The target was a Toprim domain-containing protein from Pseudomonadota, and the sequence used may cover only one of its domains. Its binding site combined an exposed strand edge with a hydrophobic patch, formed by helices and strands and bordered by charged side chains.

Target sequence: MCHLLKNDKLVQANIGGRKRGCFHIIGDLSDKILICEGFATGASLHEDSGQRVVIAFDAGNLLPVAKNIRDLSPESEIIICGDNDLSGVGQTKAREAALSIGGKILIPPIPGQDWNDVLKGENHNA

Starting minibinder, 65 residues: MKITLSEDEDGNRVKTFEFEVNLSKESPEALRRKLREAFREVIDQIDSGDSGPIVEIKLKPKEAQ

Structure prediction before any mutation:
């Protein structure tokens, strides 16, 4: 189940495919809000930080989701936790989103990693 | 850990959290643990004050062979 912002109100959407601006929330309201692409990354971010996490599903959706979250939370510190893609797309989209909403960007330092790789590691042991 | 302030080529303020690592002696598991600790430290220190939009974690080699 994903969420949309409509007329500045949070609504649920039961759309089979992911719509632009749809997001999924993990966790309660917190001091900081972390936005990321994938579910696994979002779960790891929430488990490690205790902060509310918003999942945008893909890099191209980071900007519209970030705008929706800023509308819901005008004063919150919002951090776009993007992937360190070898292509650079993840970083570029995360930077664009963060700058657009007065938020921050945070990328894992090793090329090819996402934050799930950094925080969990154990998924690769299986 | 070392914190430095700089600007990128577009004039955006950058806050860099620099962590020393010994890549020649650290197992992959140990490196991952250091990165996880770095993430927590950075998240704890981010605030809406004077820091700009760009937050970086950099790994600084302690010594190369």
């Amino acid at each position: 189940m994903c969420h949309l912002l409509k007329n500045d109100k949070l609504v649920q959407a039961n759309i089979g495919g992911r719509k632009r601006g749809c997001f999924h929330i993990i966790g309660d309201l917190s001091d900081k809000i972390l936005i990321c692409e994938g579910f696994a990354t979002g779960a790891s971010l929430h488990e490690d930080s205790g902060q509310r996490v918003v999942i945008a599903f893909d890099a191209g959706n980071l900007l519209p989701v970030a705008k929706n979250i800023r509308d819901l939370s005008p004063e919150s510190e919002i951090i776009i936790c993007g992937d360190n893609d070898l292509s650079g797309v993840g970083q570029t989209k995360a930077r664009e989103a963060a700058l657009s909403i007065g938020g921050k960007i945070l990328i894992p330092p090793i090329p090819g990693q996402d934050w799930n790789d950094v925080l969990k590691g154990e998924n690769h042991n299986a | 850990m070392k914190i430095t302030l700089s600007e990128d080529e577009d004039g955006n303020r950058v806050k860099t959290f620099e962590f020393e690592v010994n890549l020649s002696k650290e197992s992959p598991e140990a490196l991952r643990r250091k990165l996880r600790e770095a993430f927590r430290e950075v998240i704890d220190q981010i605030d809406s004050g004077d820091s700009g939009p760009i937050v970086e974690i950099k790994l600084k080699p302690k010594e190369a062979q």

The binder laid its first helix across target L45, L106, W115 and L119, and paired its third strand with the backbone of target I105. Nothing was measured in a lab: structures and outcomes alike were computed predictions. Residues below belong to the binder unless marked as the target's.

## Variant 1: G52S

G52, in the loop before the third strand, only grazed target K104. Serine there was predicted to boost binding, and this variant became the working design. S52 made the same marginal contact, while N12 newly settled against target L99. Serine may have helped by restricting a flexible loop.

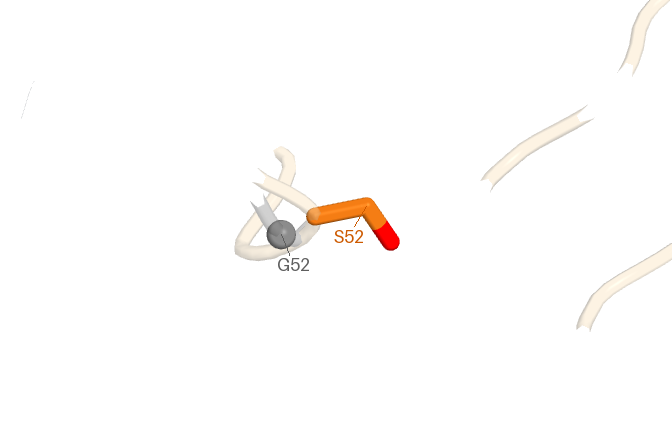
G52S in close-up, with the old residue gray and the new one orange; target residues, blue in other close-ups, are too distant to be drawn. Dashes in these pictures mark polar contacts in a single prediction; some don't hold up in repeat predictions, and the text doesn't count them.

## Variant 2: S48P

S48, in the same loop, had no consistent target partner in the working design. Proline was predicted to be neutral and was not kept. P48 merely brushed target E77, which suggested that this side chain contributed little to the interface.

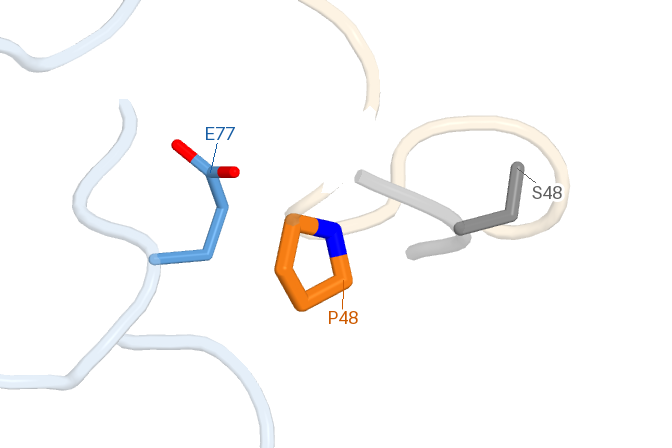
S48P beside target E77, with the old binder laid onto the new pose.

## Variant 3: R32S+F39E+I46F+D47A

In the helix, R32 lightly touched target D117, V118 and E122, while F39 nestled among target L45, D48, L106, W115 and L119. In the loop, I46 rested on target K32, E77, I79 and K104, and D47 formed a salt bridge with target K32 near target D31.

The combination was predicted to be severely damaging and was discarded. It could not be placed reliably on the target. Putting a carboxylate into the hydrophobic patch was a plausible cause, although F39E was not tested alone.

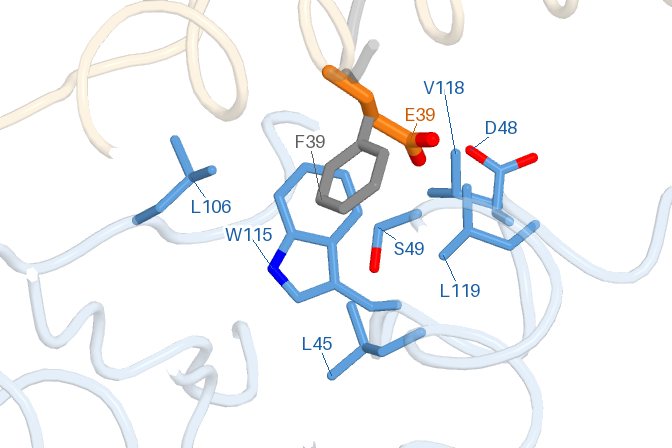
F39E, laid onto the earlier design's pose, among target L45, L106, W115 and L119.

## Variant 4: L23P+R36K+S48P+S51K

Loop residues L23, S48 and S51 had no lasting target contacts. R36, in the helix, formed a salt bridge with target D48 and lay against target L119, hydrogen bonding to its backbone.

This variant was predicted to bind more tightly, and all four mutations entered the working design. K36 preserved arginine's interactions and also leaned on target D48. P48 grazed target E77, while P23 and K51 stayed clear. Elsewhere, R32 gained a hydrogen bond to the backbone of target V118, and R33 a salt bridge with target E122. Stiffer loops or a better seated helix may have helped, but no single mutation could be credited.

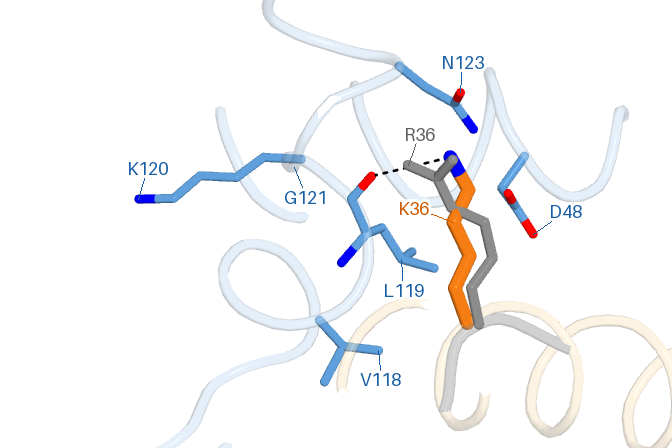
R36K near target D48, V118 and L119.

## Variant 5: D47T

D47 now sat at the fringe of the interface, just reaching target E77 and K104. Threonine left predicted binding about unchanged and was not adopted. T47 skimmed target E77 and I43 moved against target K32. The salt bridges from D10 to target R95 and from R33 to target E122 disappeared, suggesting that neither was essential.

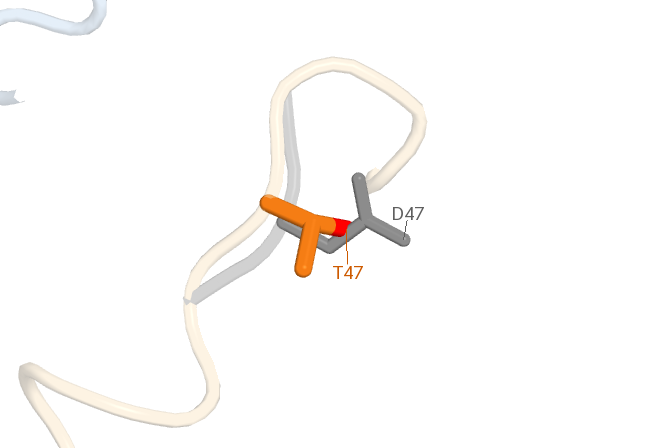
D47T, with no target residue near enough to be drawn.

## Variant 6: P53N

P53, just before the third strand, lay against target L99 and shared a backbone hydrogen bond with target I105. Asparagine was predicted to diminish binding sharply, so proline stayed.

N53 retained both contacts, S52 gained a backbone hydrogen bond with target K104, and D10 lost its salt bridge to target R95. These changes did not explain so large an effect. Proline's rigid, nonpolar ring may have both shaped the backbone for strand pairing and suited the neighboring target leucine.

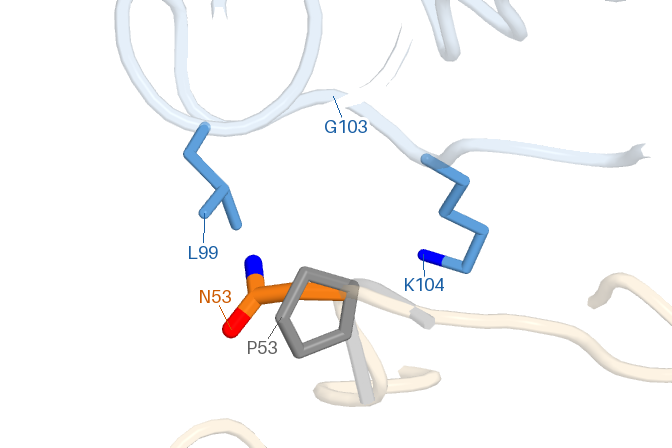
P53N beside target L99, G103 and K104.

## Variant 7: D44A

D44, late in the helix, made only glancing contact with target K32. Alanine was predicted to be tolerated, though it was not carried forward. A44 was equally peripheral, so the aspartate's charge had probably added little.

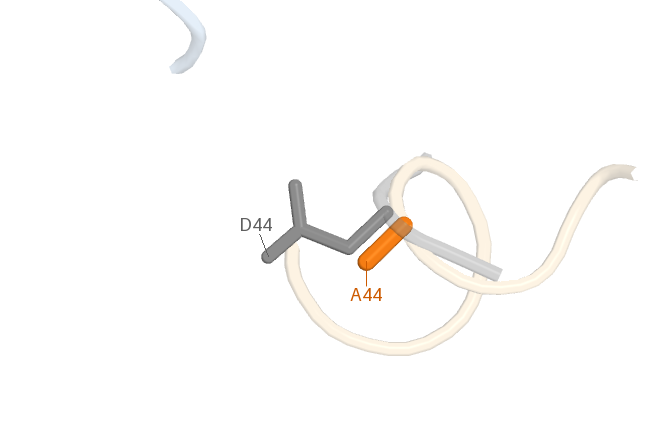
D44A, with no target residue within drawing distance.

## Variant 8: R33Y+K36R+F39Y+R40K

Along the helix, R33 paired with target E122, K36 and R40 paired with target D48, and F39 occupied the hydrophobic patch. Together, the mutations were predicted to be neutral, and the working design stood.

Y39 kept most of the ring's contacts, though not target L106, and hydrogen bonded to target S49 and the backbone of target L45. R36 maintained its salt bridge, K40 touched target D48 without one, and Y33 had no stable partner. The patch apparently accepted another aromatic ring, although gains and losses may have cancelled.

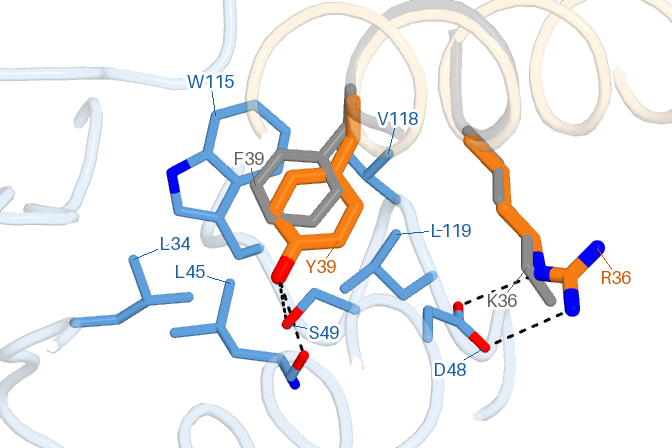
F39Y+K36R with target L45, D48, S49, W115 and L119.

## Variant 9: V55Y

V55, in the third strand, contacted target K104 and L106 while its backbone paired with target I105. The tyrosine variant was a poorer predicted binder and was dropped. Y55 kept the backbone hydrogen bond and the contact with target K104, but lost target L106. Compact, branched valine probably fitted against that leucine better than a long aromatic side chain could.

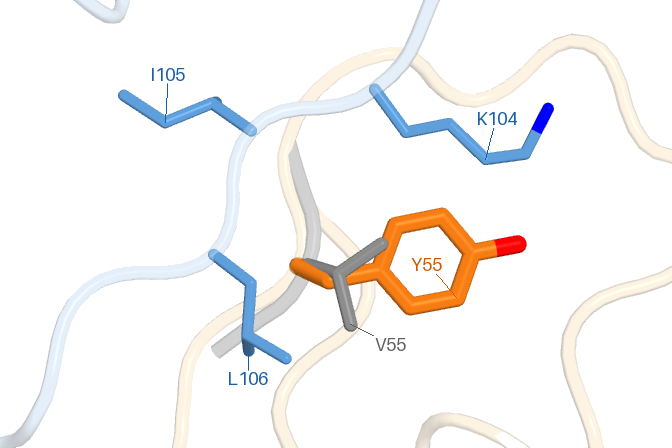
V55Y alongside target K104, I105 and L106.

## Variant 10: D8E+R32K+K36L+I46V

D8, in the first strand, formed a salt bridge with target R95. R32 engaged target V118 and G121, K36 engaged target D48 and L119, and I46 sat among target K32, E77, I79 and K104.

The variant was predicted to bind more weakly and was set aside. E8 kept the salt bridge, but the binder's new K32 hydrogen bonded to the backbone of target D117 in place of arginine's contacts. L36 scarcely reached the target, and V46 traded its packing against target K32 for a backbone hydrogen bond. L35 also lost target V118. Looser packing at several points may have added up.

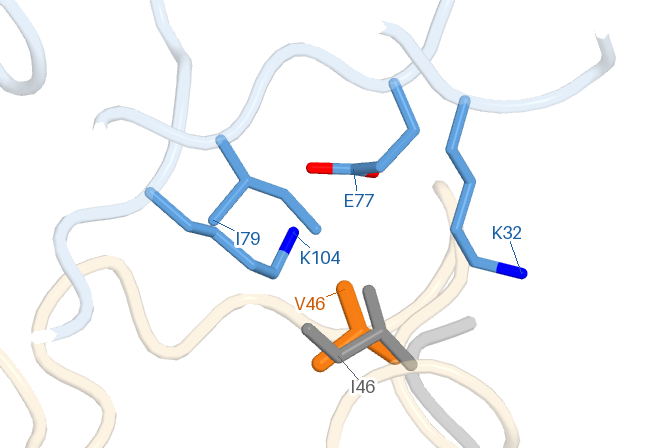
I46V among target K32, E77, I79 and K104.

## Variant 11: K36E

K36 formed a salt bridge with target D48 and a hydrogen bond to the backbone of target L119. Reversing its charge was predicted to be tolerated, with no gain, so lysine remained. E36 lost both bonds yet still lay against both residues, placing two negative charges close together. Surrounding water may have softened attraction and repulsion alike.

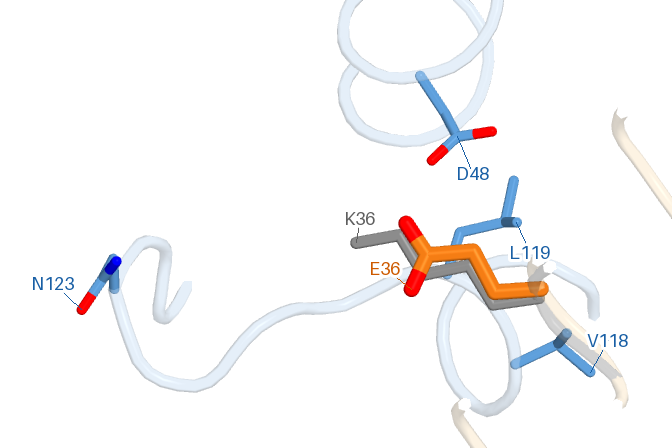
K36E near target D48, V118 and L119.

## Variant 12: D10L+R40E+I46P+V55E

Loop residue D10 and helix residue R40 formed salt bridges with target R95 and D48, respectively. I46 covered target I79 and its charged neighbors, and V55 met target K104 and L106.

This set was predicted to be strongly deleterious and was rejected. No dependable bound arrangement emerged. Glutamate could have repelled target D48 from position 40 or disrupted nonpolar packing at position 55, and proline could have distorted the loop, but these effects could not be separated.

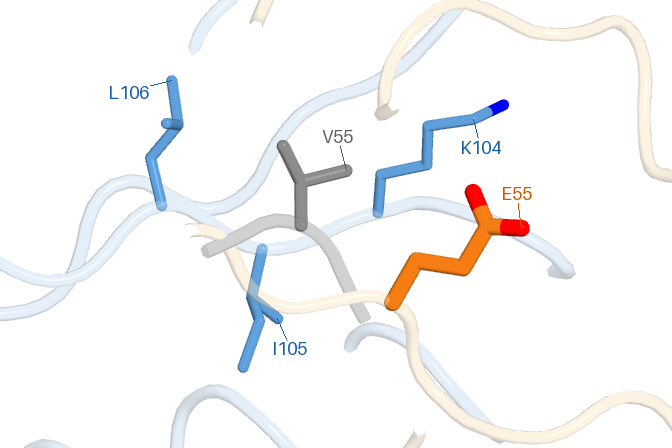
V55E with target K104, I105 and L106.

## Variant 13: E56Q

E56 belonged to the third strand but had no regular contact with the target. Removing its charge was predicted to be neutral, and the mutation was not retained. Q56 likewise found no partner, probably because strand side chains alternate in direction and this one faced away from the surface met by V55 and I57.

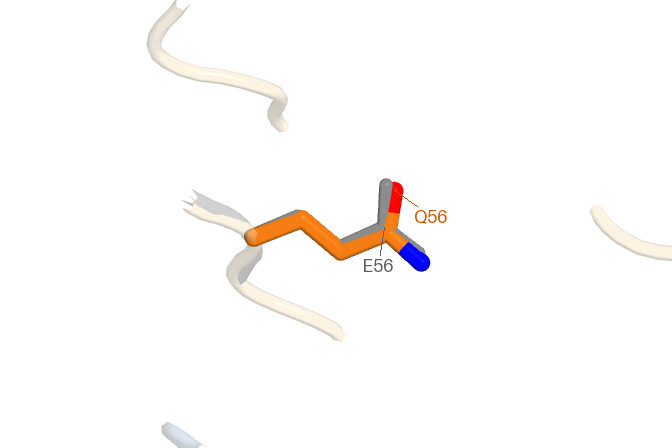
E56Q, with no target residue close enough to appear.

## Variant 14: E29L+R33N+S52Y+I54L

Early in the helix, E29 lay near the like charge of target E122, with which R33 formed a salt bridge. S52 grazed target K104, and strand residue I54 rested on target I105.

These mutations were predicted to diminish binding, and none was kept. L29 and N33 only brushed target E122, Y52 remained marginal, and L54 touched target R95 as well as I105. D10 lost its salt bridge, and R32 its hydrogen bond to target V118. The cause was unresolved, though altered geometry around P53 or a shifted helix could have contributed.

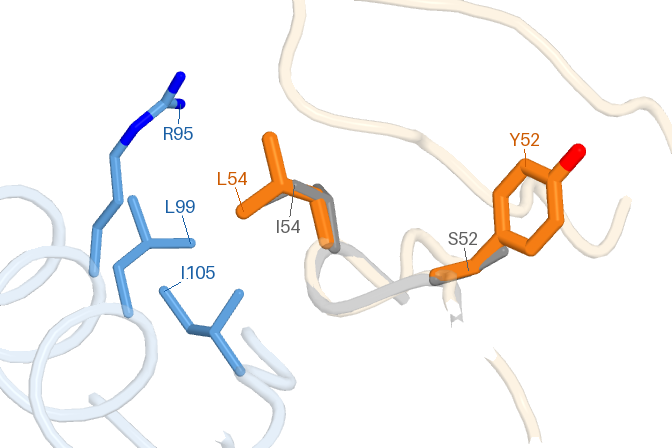
I54L+S52Y with target R95, L99 and I105.

## Variant 15: Q45H

Q45, at the end of the helix, made no persistent target contact. Histidine was predicted to make little difference, and the working design was unchanged. H45 also stayed off the target. The D10 and R33 salt bridges vanished again, further suggesting that they mattered little.

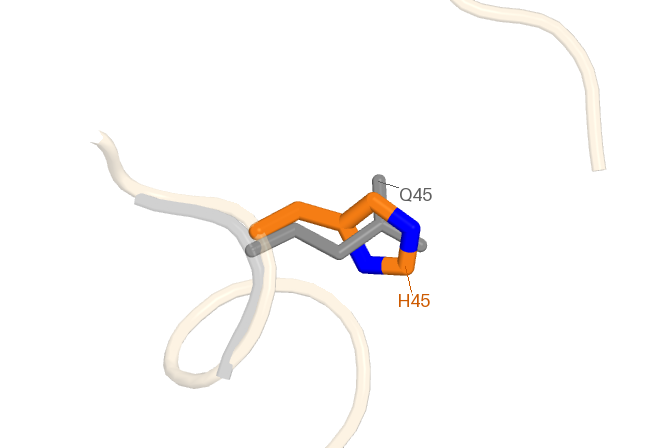
Q45H, with the target too distant to be drawn.

## Variant 16: N12F+R32Q+K36R+D44A

N12, in the second strand, touched target L99. R32 contacted target V118 and G121, K36 contacted target D48 and L119, and D44 just reached target K32.

The variant was neither a better nor a poorer predicted binder and was not adopted. F12 stayed on target L99, and Q32 hydrogen bonded to the backbones of target D117 and V118. R36 lay on target L119 without a salt bridge, and A44 remained peripheral. Glutamine's amide may have replaced arginine as a donor to the target's backbone carbonyls.

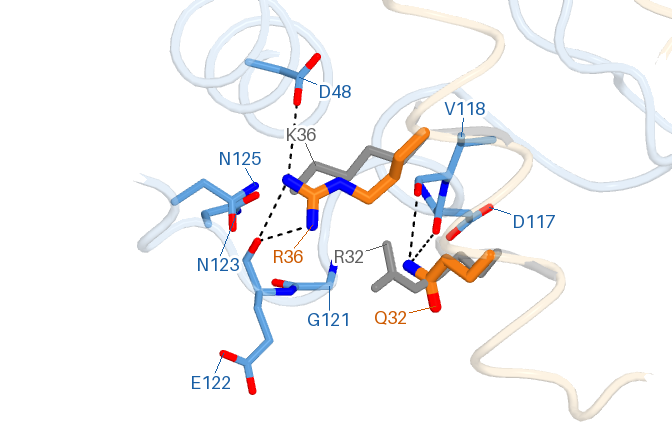
R32Q+K36R near target D48, D117, V118 and G121.

## Variant 17: K36A

This mutation removed the long, charged side chain linking K36 to target D48 and L119. Alanine was predicted to be neutral, and lysine was retained. A36 lost those contacts and touched target E122 instead. As with K36E, the result implied that a well connected residue could still be dispensable.

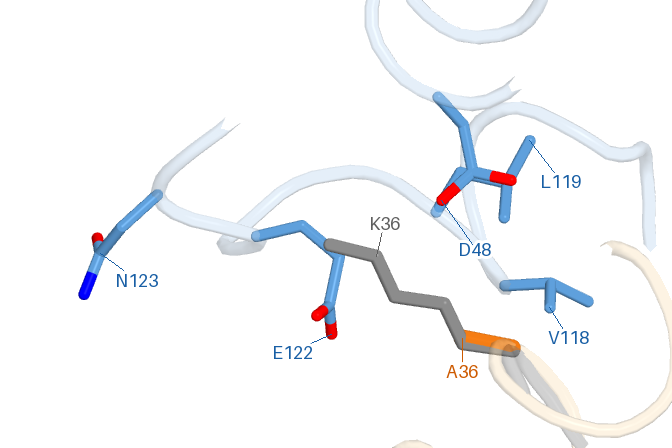
K36A with target D48, L119 and E122.

## The resulting design and the target's preferences

The best design overall was variant 4, which carried L23P+R36K+S48P+S51K+G52S relative to the start. It was predicted to bind more tightly than the starting design, and its interface was modelled with confidence.

Final sequence: MKITLSEDEDGNRVKTFEFEVNPSKESPEALRRKLKEAFREVIDQIDPGDKSPIVEIKLKPKEAQ

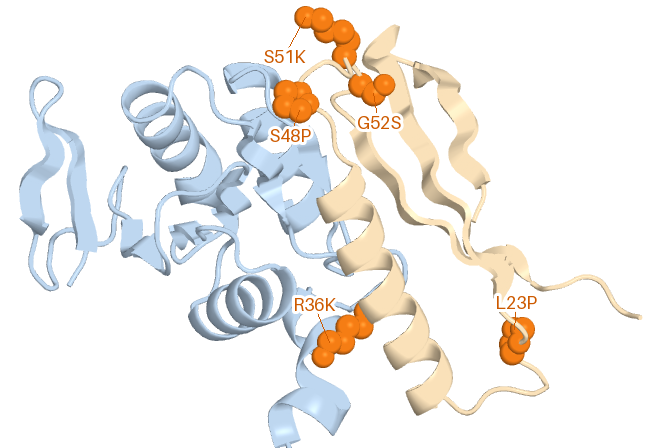
The whole final complex, with the target pale blue, the binder pale orange and side chains that differ from the start as orange spheres.

The predictions favored a binder that paired with the strand edge at target I105 and covered the adjoining hydrophobic patch. Single mutations gave the clearest evidence, supporting proline at position 53 against target L99, compact valine at 55 against target L106, and serine over glycine at 52. Contacts and combined mutations pointed, less directly, to an aromatic ring at 39 and an aliphatic side chain such as isoleucine at 46. L35, V42, I57 and L59 extended the nonpolar surface but were never varied.

The surrounding charged contacts appeared more forgiving. Position 36 accepted lysine, glutamate or alanine, and the salt bridges of D10 and R33 came and went with little predicted effect. The predictions disfavored asparagine at 53 and bulky tyrosine at 55. They also argued against charge on the hydrophobic face, since both combinations that placed glutamate at 39 or 55 were far poorer predicted binders.